# Substitutions in a minibinder against ribosomal protein bL21

The target was large ribosomal subunit protein bL21 from Legionella pneumophila.

Target sequence: MYAVIKTGGKQYTVKEGDVLKIEMLPENVGNEIKFSEVLMLVDGDKVTCGTPFVAKATVKAEVLDHGRHKKVKIIKFRRRKHHMKQMGHRQYYSQVKITAIGK

Starting binder sequence: GFRRLLRRLARSGEYLRAYERILEKYGGMSPEEYGDAWRRDVARLARRYARGMPREARYLRDSRTAFMRVAEREGRSPEEIMAMFRRWLAEQ

Modelled complex:
Amino acid sequence: MYAVIKTGGKQYTVKEGDVLKIEMLPENVGNEIKFSEVLMLVDGDKVTCGTPFVAKATVKAEVLDHGRHKKVKIIKFRRRKHHMKQMGHRQYYSQVKITAIGK
Amino acid sequence: GFRRLLRRLARSGEYLRAYERILEKYGGMSPEEYGDAWRRDVARLARRYARGMPREARYLRDSRTAFMRVAEREGRSPEEIMAMFRRWLAEQ
Repeated sequence: MYAVIKTGGKQYTVKEGDVLKIEMLPENVGNEIKFSEVLMLVDGDKVTCGTPFVAKATVKAEVLDHGRHKKVKIIKFRRRKHHMKQMGHRQYYSQVKITAIGK
Repeated sequence: GFRRLLRRLARSGEYLRAYERILEKYGGMSPEEYGDAWRRDVARLARRYARGMPREARYLRDSRTAFMRVAEREGRSPEEIMAMFRRWLAEQ
């Protein structure tokens, strides 16, 4: 069984035992976390699609680490300066292990 | 309301065919390959069929993206994804 979750504005396809980097979370390393924004559960041939989220579904994970992605190479924009506000901001992540999917 | 929208979409051959075309256009691609182009197509579809219903439009965008990730993970064809989607709609 696996789930599609939404966290930090992004979607992730996860199953129990997966280790992945996601948008940074405020919880400390070692904490258990629960994702309640589950867009979809897939169990063999059965798909449960949320409306917008699958009711009472949760994905549990453990925070393994926090980190910062390397600085992204800056792409020069020829005509607009609006993007310049974002050029110095580095992305942070949390590394998590999926421990349970259900309900 | 959302239930009214879902019932309308289940009966709309035009909507179902339009979504199937998006799946066919991007089928077999990874998220890195289809990037923002797929999102723009899905957003346009959502605005067309959920006009004046911003929460429902966000849902159509999000759920359509989720079906694409299922297709990618499972290696399912656009036809299979449409069958899963139609079956789910019929249950609502």

However plausible they look, all structures and binding effects here were computed, not measured.

## Round 1: M84->L

Binder M84, in helix 5, packed against target V47. M84->L was a predicted downgrade to binding from the starting design, which remained the incumbent. The variant could not be placed confidently on the target. Shorter, branched leucine may have reached V47 less easily than flexible methionine.

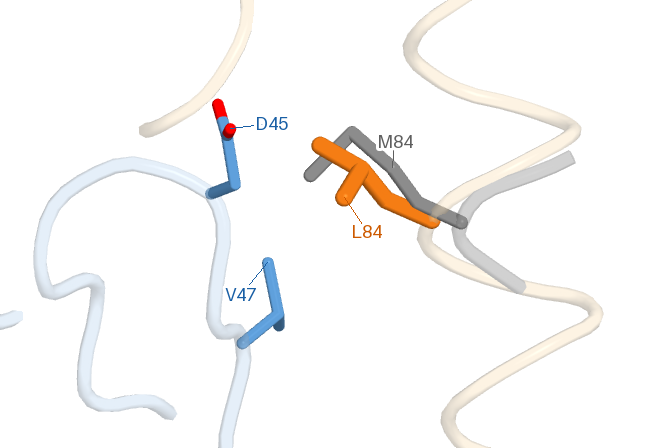
M84->L laid onto the earlier pose near target D45 and V47, with the old side chain gray, the new one orange and target residues blue. Throughout, dashed lines are the polar contacts of just the one model drawn; the description keeps to bonds found in a majority of the models.

## Round 2: R76->N

Binder R76, in a loop, grazed target G44 and D45. For the R76->N variant, predicted affinity fell relative to the incumbent, and the substitution was dropped. No reliable pose emerged, and arginine's marginal contacts did little to explain the loss.

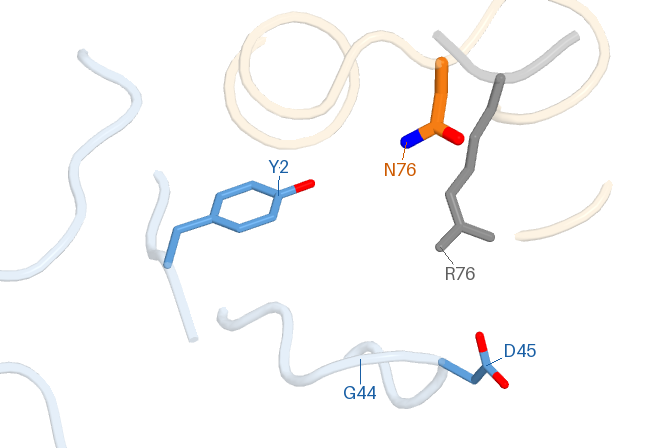
R76->N laid onto the earlier pose near target Y2, G44 and D45.

## Round 3: V70->D

Binder V70, in helix 4, rested on target M40 and V42. Modelled binding strength for V70->D seemed lower than for the incumbent, so valine stayed. The binding geometry was uncertain, but pressing a carboxylate against two nonpolar side chains would probably have cost it hydration with nothing in return.

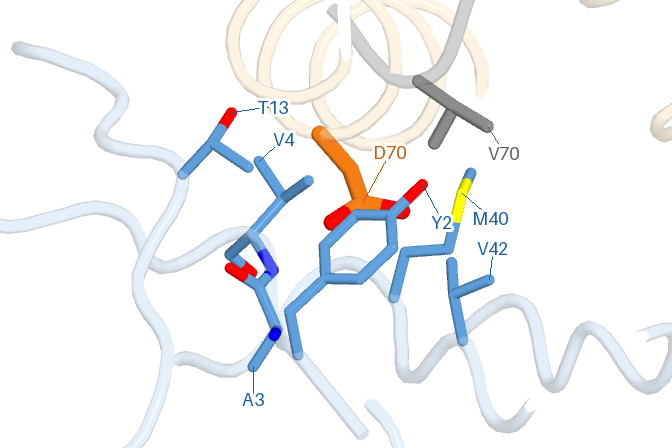
V70->D laid onto the earlier pose near target V4, M40 and V42.

## Round 4: A66->L

Binder A66, in helix 4, sat against target V4, L39 and M40 and made a backbone hydrogen bond to target Q11. A66->L counted as a downgrade to predicted binding and was discarded. It gave no dependable pose. Leucine matched the hydrophobic surroundings but was likely too big for the space alanine's methyl group occupied.

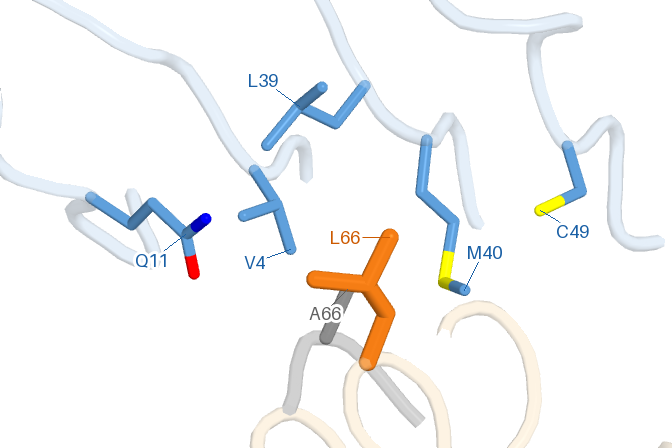
A66->L with target V4, Q11, L39, M40 and C49.

## Round 5: A66->V

Valine was next to replace binder A66 against target V4, L39 and M40. Computed affinity for A66->V fell below the incumbent's, and alanine was retained. The placement was again unresolved. Even two extra methyl groups may have crowded the site, and valine also favors helices less than alanine does.

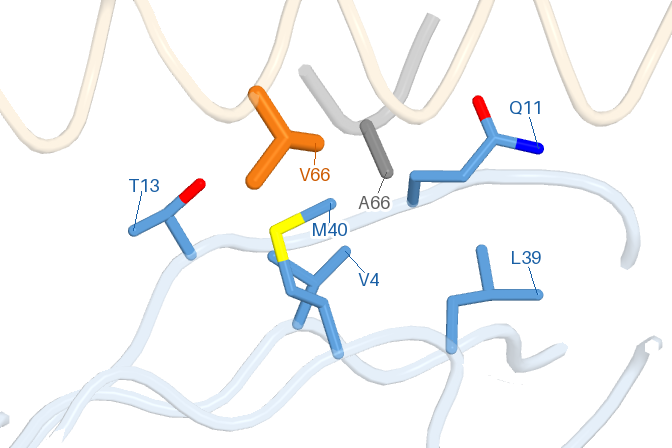
A66->V with target V4, Q11, T13, L39 and M40.

## Round 6: R69->L

Binder R69, in helix 4, lay against target Q11. Predicted binding strength for R69->L was far higher than for the incumbent, and the variant took its place.

Leucine still packed on Q11. Binder R3 gained a hydrogen bond to target T51, while binder D62 gained packing on target K6 and a hydrogen bond to Q11. The backbone bonds from binder D62 and A66 to Q11 disappeared, as did the salt bridge between binder R73 and target D18. Leucine plausibly covered this part of the target's strand without the cost of confining a long, charged side chain.

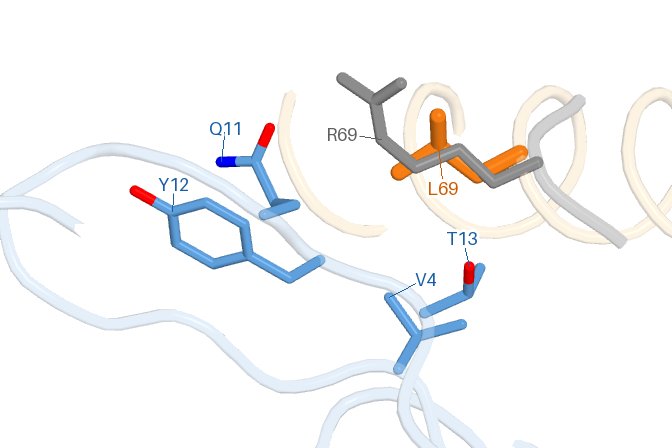
R69->L with target V4, Q11, Y12 and T13.

## Round 7: T65->L

Binder T65, one helical turn from L69, also packed on target Q11. T65->L was a predicted upgrade to binding and joined R69->L in the incumbent.

The new leucine only brushed Q11, but binder D62 and A66 recovered their backbone hydrogen bonds to it, and D62 gave up its other bond there. With so little direct contact, the benefit may have come from leucine's stronger preference for a helix.

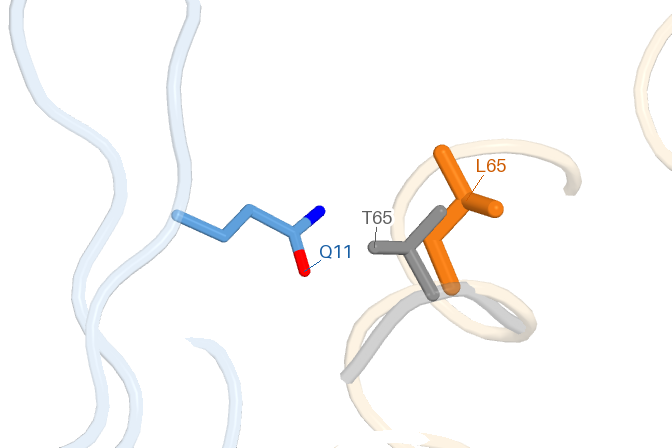
T65->L with target Q11.

## Round 8: R64->M

Binder R64, in helix 4, made only glancing contact with target C49. For R64->M, computed affinity rose over the incumbent's, and the substitution was carried forward.

Methionine made no consistent target contact. Elsewhere, binder L65 settled onto target Q11, binder D62 regained its hydrogen bond to Q11, and binder W88 bonded to the backbone of target G50. Both backbone bonds to Q11 were lost again, along with the bond from binder R3 to target T51. The effect was presumably indirect, and these exchanges did not clearly account for it.

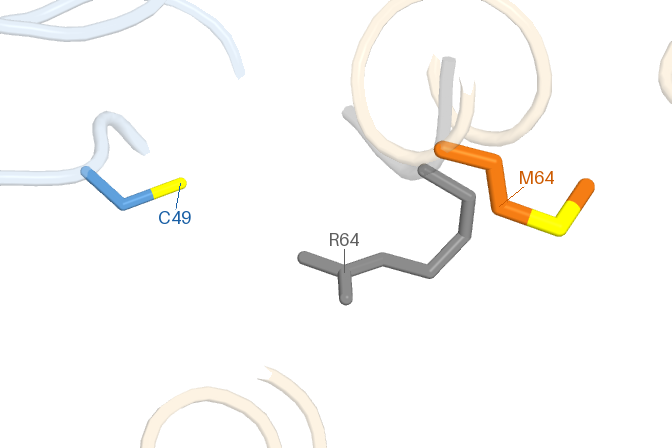
R64->M with target C49.

## Round 9: R73->Q

Binder R73, in helix 4, packed on target Y2 and T13. Modelled binding strength for R73->Q seemed level with the incumbent's, so arginine stayed. Glutamine preserved both contacts, suggesting that they depended on the side chain's hydrocarbon stem more than on its charge.

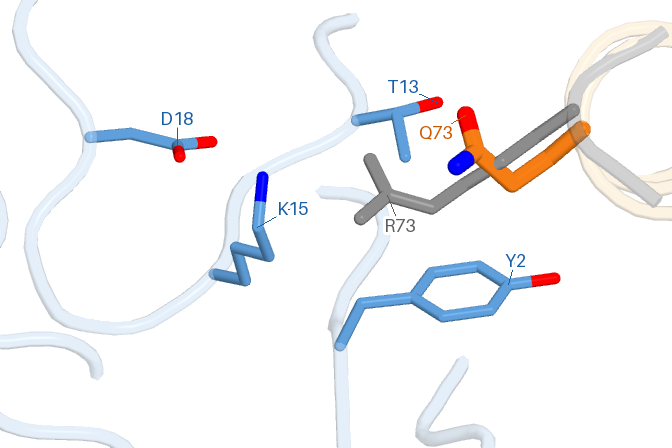
R73->Q with target Y2, T13, K15 and D18.

## Round 10: R3->Q

Binder R3, in helix 1, leaned on target T51. R3->Q was a neutral substitution for predicted binding and was not adopted. Glutamine packed on T51 too, so this contact apparently needed no positive charge.

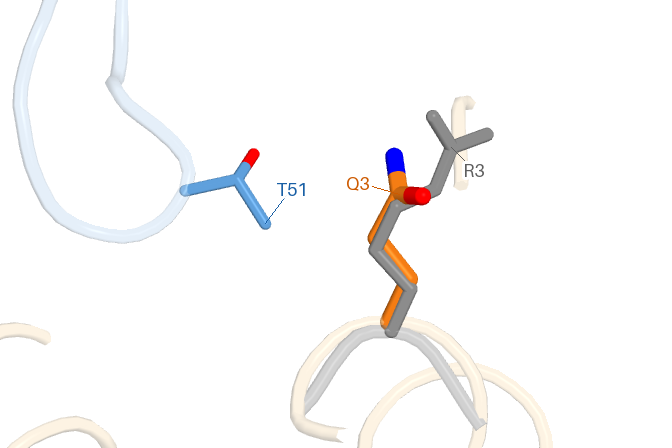
R3->Q with target T51.

## Round 11: F2->I

Binder F2, in helix 1, covered target loop residues T51 and P52. For F2->I, predicted affinity fell far below the incumbent's, and phenylalanine was kept.

Isoleucine had no lasting contact with the target. Packing also vanished between binder R3 and target T51, binder D62 and target K6, and binder A66 and target L39, although binder R73 regained its salt bridge to target D18. The compact side chain probably could not reach the loop, loosening the wider interface.

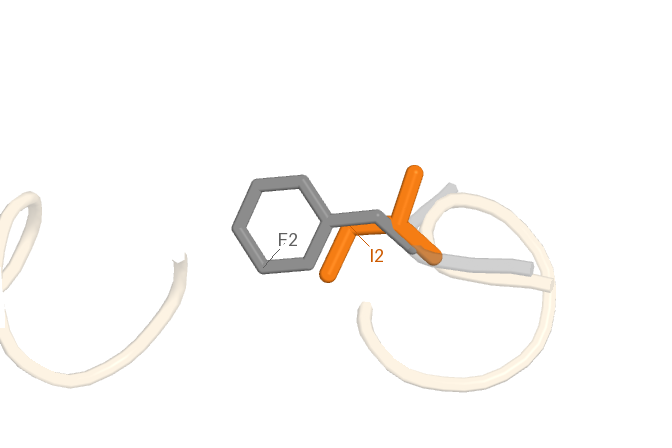
F2->I, with the old binder laid onto the new pose and no target residue close enough to draw.

## Round 12: F2->M

Methionine then replaced the ring of binder F2 on target T51 and P52. Computed binding strength for F2->M seemed lower than for the incumbent, which stood. Methionine reached T51 but not P52, and binder R3 lost its packing on T51. A flexible chain seemed only a partial stand-in for an aromatic face, which typically stacks well on proline.

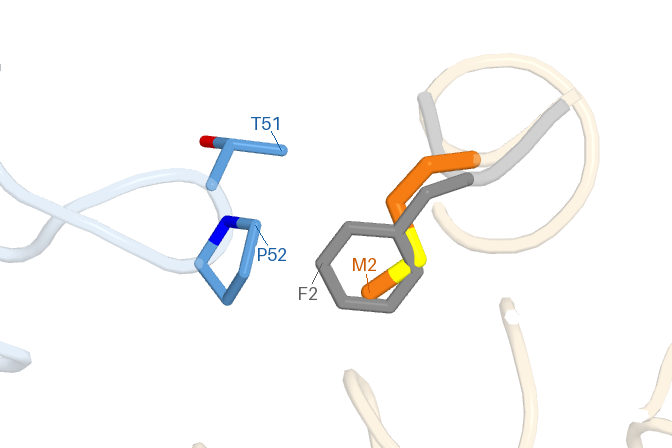
F2->M with target T51 and P52.

## Round 13: A66->M

In the incumbent, binder A66 still nestled against target V4, L39 and M40. A66->M was a large predicted downgrade to binding and was set aside. No trustworthy pose was found. Methionine's flexibility evidently did not offset its bulk, which pointed again to a lack of room.

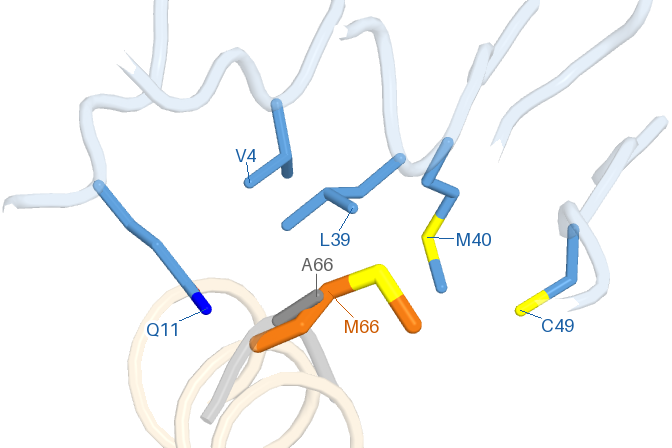
A66->M with target V4, Q11, L39, M40 and C49.

## Round 14: R73->E

This substitution reversed the charge of binder R73, which lay on target Y2 and T13. For R73->E, modelled affinity stayed level with the incumbent's, and arginine remained. Glutamate kept both contacts and added a salt bridge to target K15. That pair may have been worth little because water competes for exposed charges.

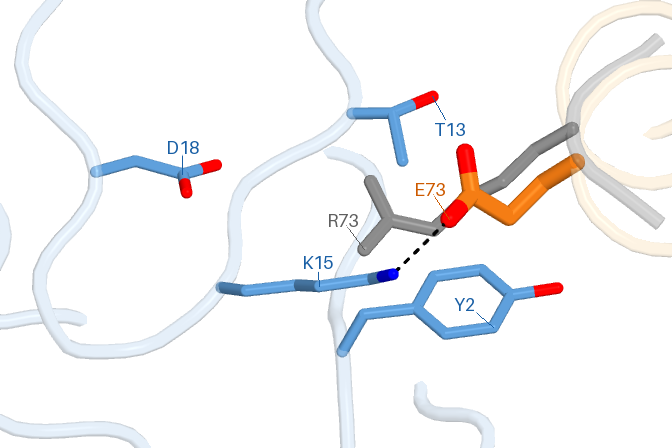
R73->E with target Y2, T13, K15 and D18.

## Round 15: A66->L

Leucine again replaced binder A66 against target V4, L39 and M40, now alongside M64, L65 and L69. Predicted binding strength for A66->L was far lower than for the incumbent, so it was rejected.

Leucine touched the same three residues, but the binder shifted. Binder F2 and Y59 left target P52, and binder R3 left target T51. New packing of Y59 on T51 and binder F67 on target V47 did not compensate, nor did a salt bridge from binder R73 to target D18. The extra bulk likely levered the helix out of position.

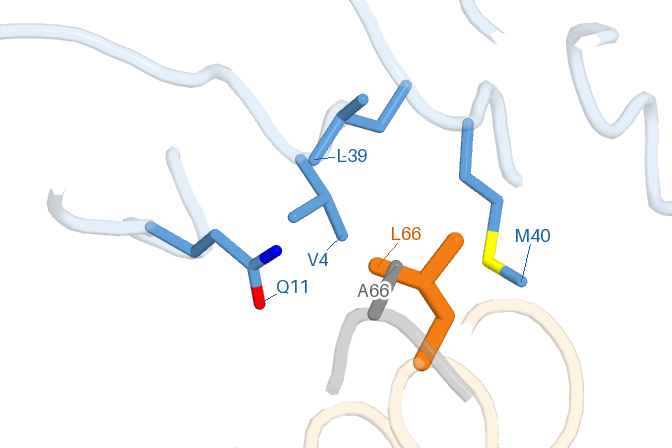
A66->L with target V4, Q11, L39 and M40.

## Round 16: R76->Q

Binder loop residue R76 now skimmed only target G44. R76->Q came out neutral for predicted binding and was not carried forward. Glutamine made no stable target contact, while binder V70 picked up target V42 and binder R73 came near the like charge of target K15. Arginine thus looked dispensable in this design, leaving the earlier asparagine result unexplained.

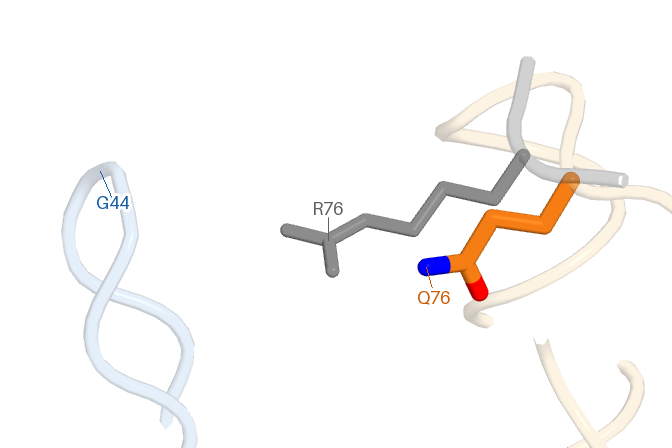
R76->Q with target G44.

## Round 17: Y59->F

Binder Y59, in helix 4, packed on target P52 and F53. For Y59->F, computed affinity was about equal to the incumbent's, and tyrosine stayed. Phenylalanine held P52 but lost F53, suggesting that the ring on proline mattered more than the hydroxyl or the second contact.

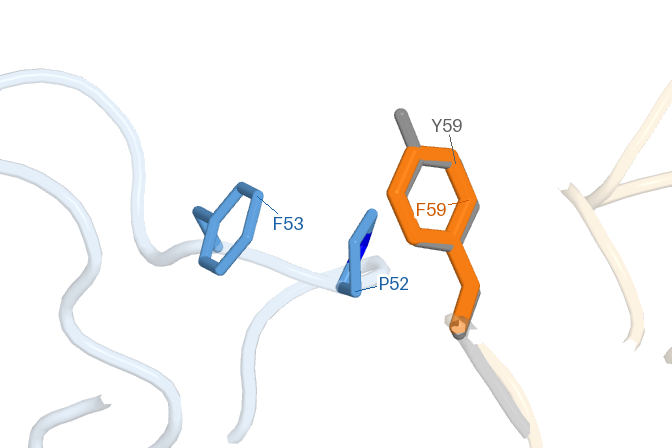
Y59->F with target P52 and F53.

## Round 18: F2->L

Leucine took the place of binder F2 over target T51 and P52. Modelled binding strength for F2->L seemed far lower than for the incumbent, and the variant was discarded. Leucine touched only T51, from which binder R3 again disengaged. Hydrophobicity alone apparently could not replace the ring, though the contacts did not explain why leucine fared worse than methionine.

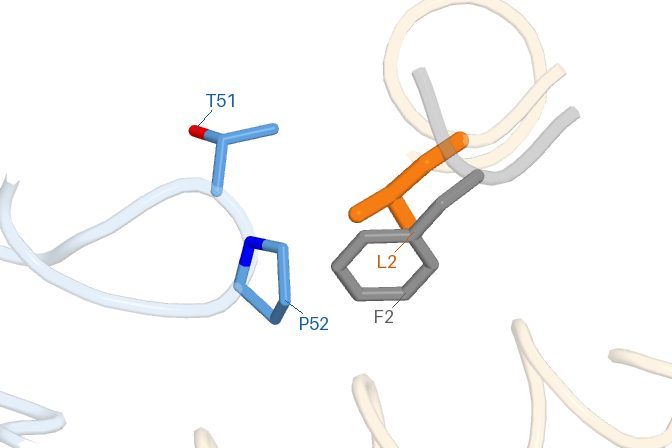
F2->L with target T51 and P52.

## The final design

The best design was the round 8 incumbent, carrying R64->M, T65->L and R69->L. It had a confidently modelled interface and was predicted to bind far better than the start.

Final binder sequence: GFRRLLRRLARSGEYLRAYERILEKYGGMSPEEYGDAWRRDVARLARRYARGMPREARYLRDSMLAFMLVAEREGRSPEEIMAMFRRWLAEQ

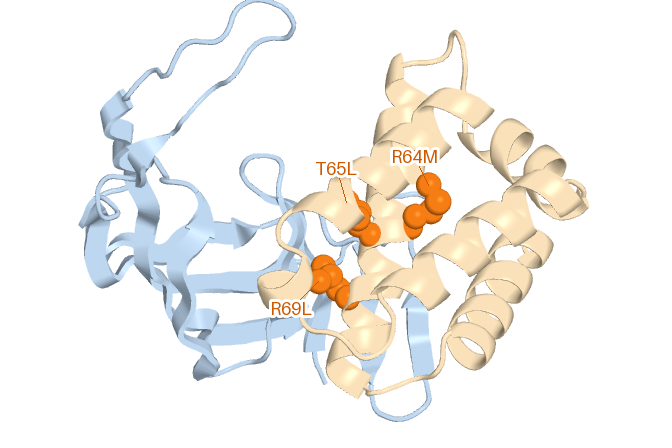
The final complex, with the target pale blue, the binder pale orange and side chains that differ from the start as orange spheres.

## What this target wanted from a binder

The predictions favored binder helix 4 lying close against the target's strands, with small A66 facing target V4, L39 and M40. Nonpolar binder F67, V70 and M84 covered target M40, C49 and V47. Leucines suited binder positions 69 and 65 beside target Q11, and methionine was preferred to arginine at 64 despite making no steady contact.

At the target's loop, the predictions favored an aromatic F2 on T51 and P52, with either tyrosine or phenylalanine at binder position 59. Binder D62 paired with target K6 and Q11, E74 with target Y2, and W88 with target C49 and G50, though none of these was varied. Binder positions 3 and 73 tolerated other long polar side chains without predicted gain.

The substitutions to avoid, by these predictions, were larger side chains at binder position 66, aliphatic ones at 2, aspartate at 70, leucine at 84 and asparagine at 76.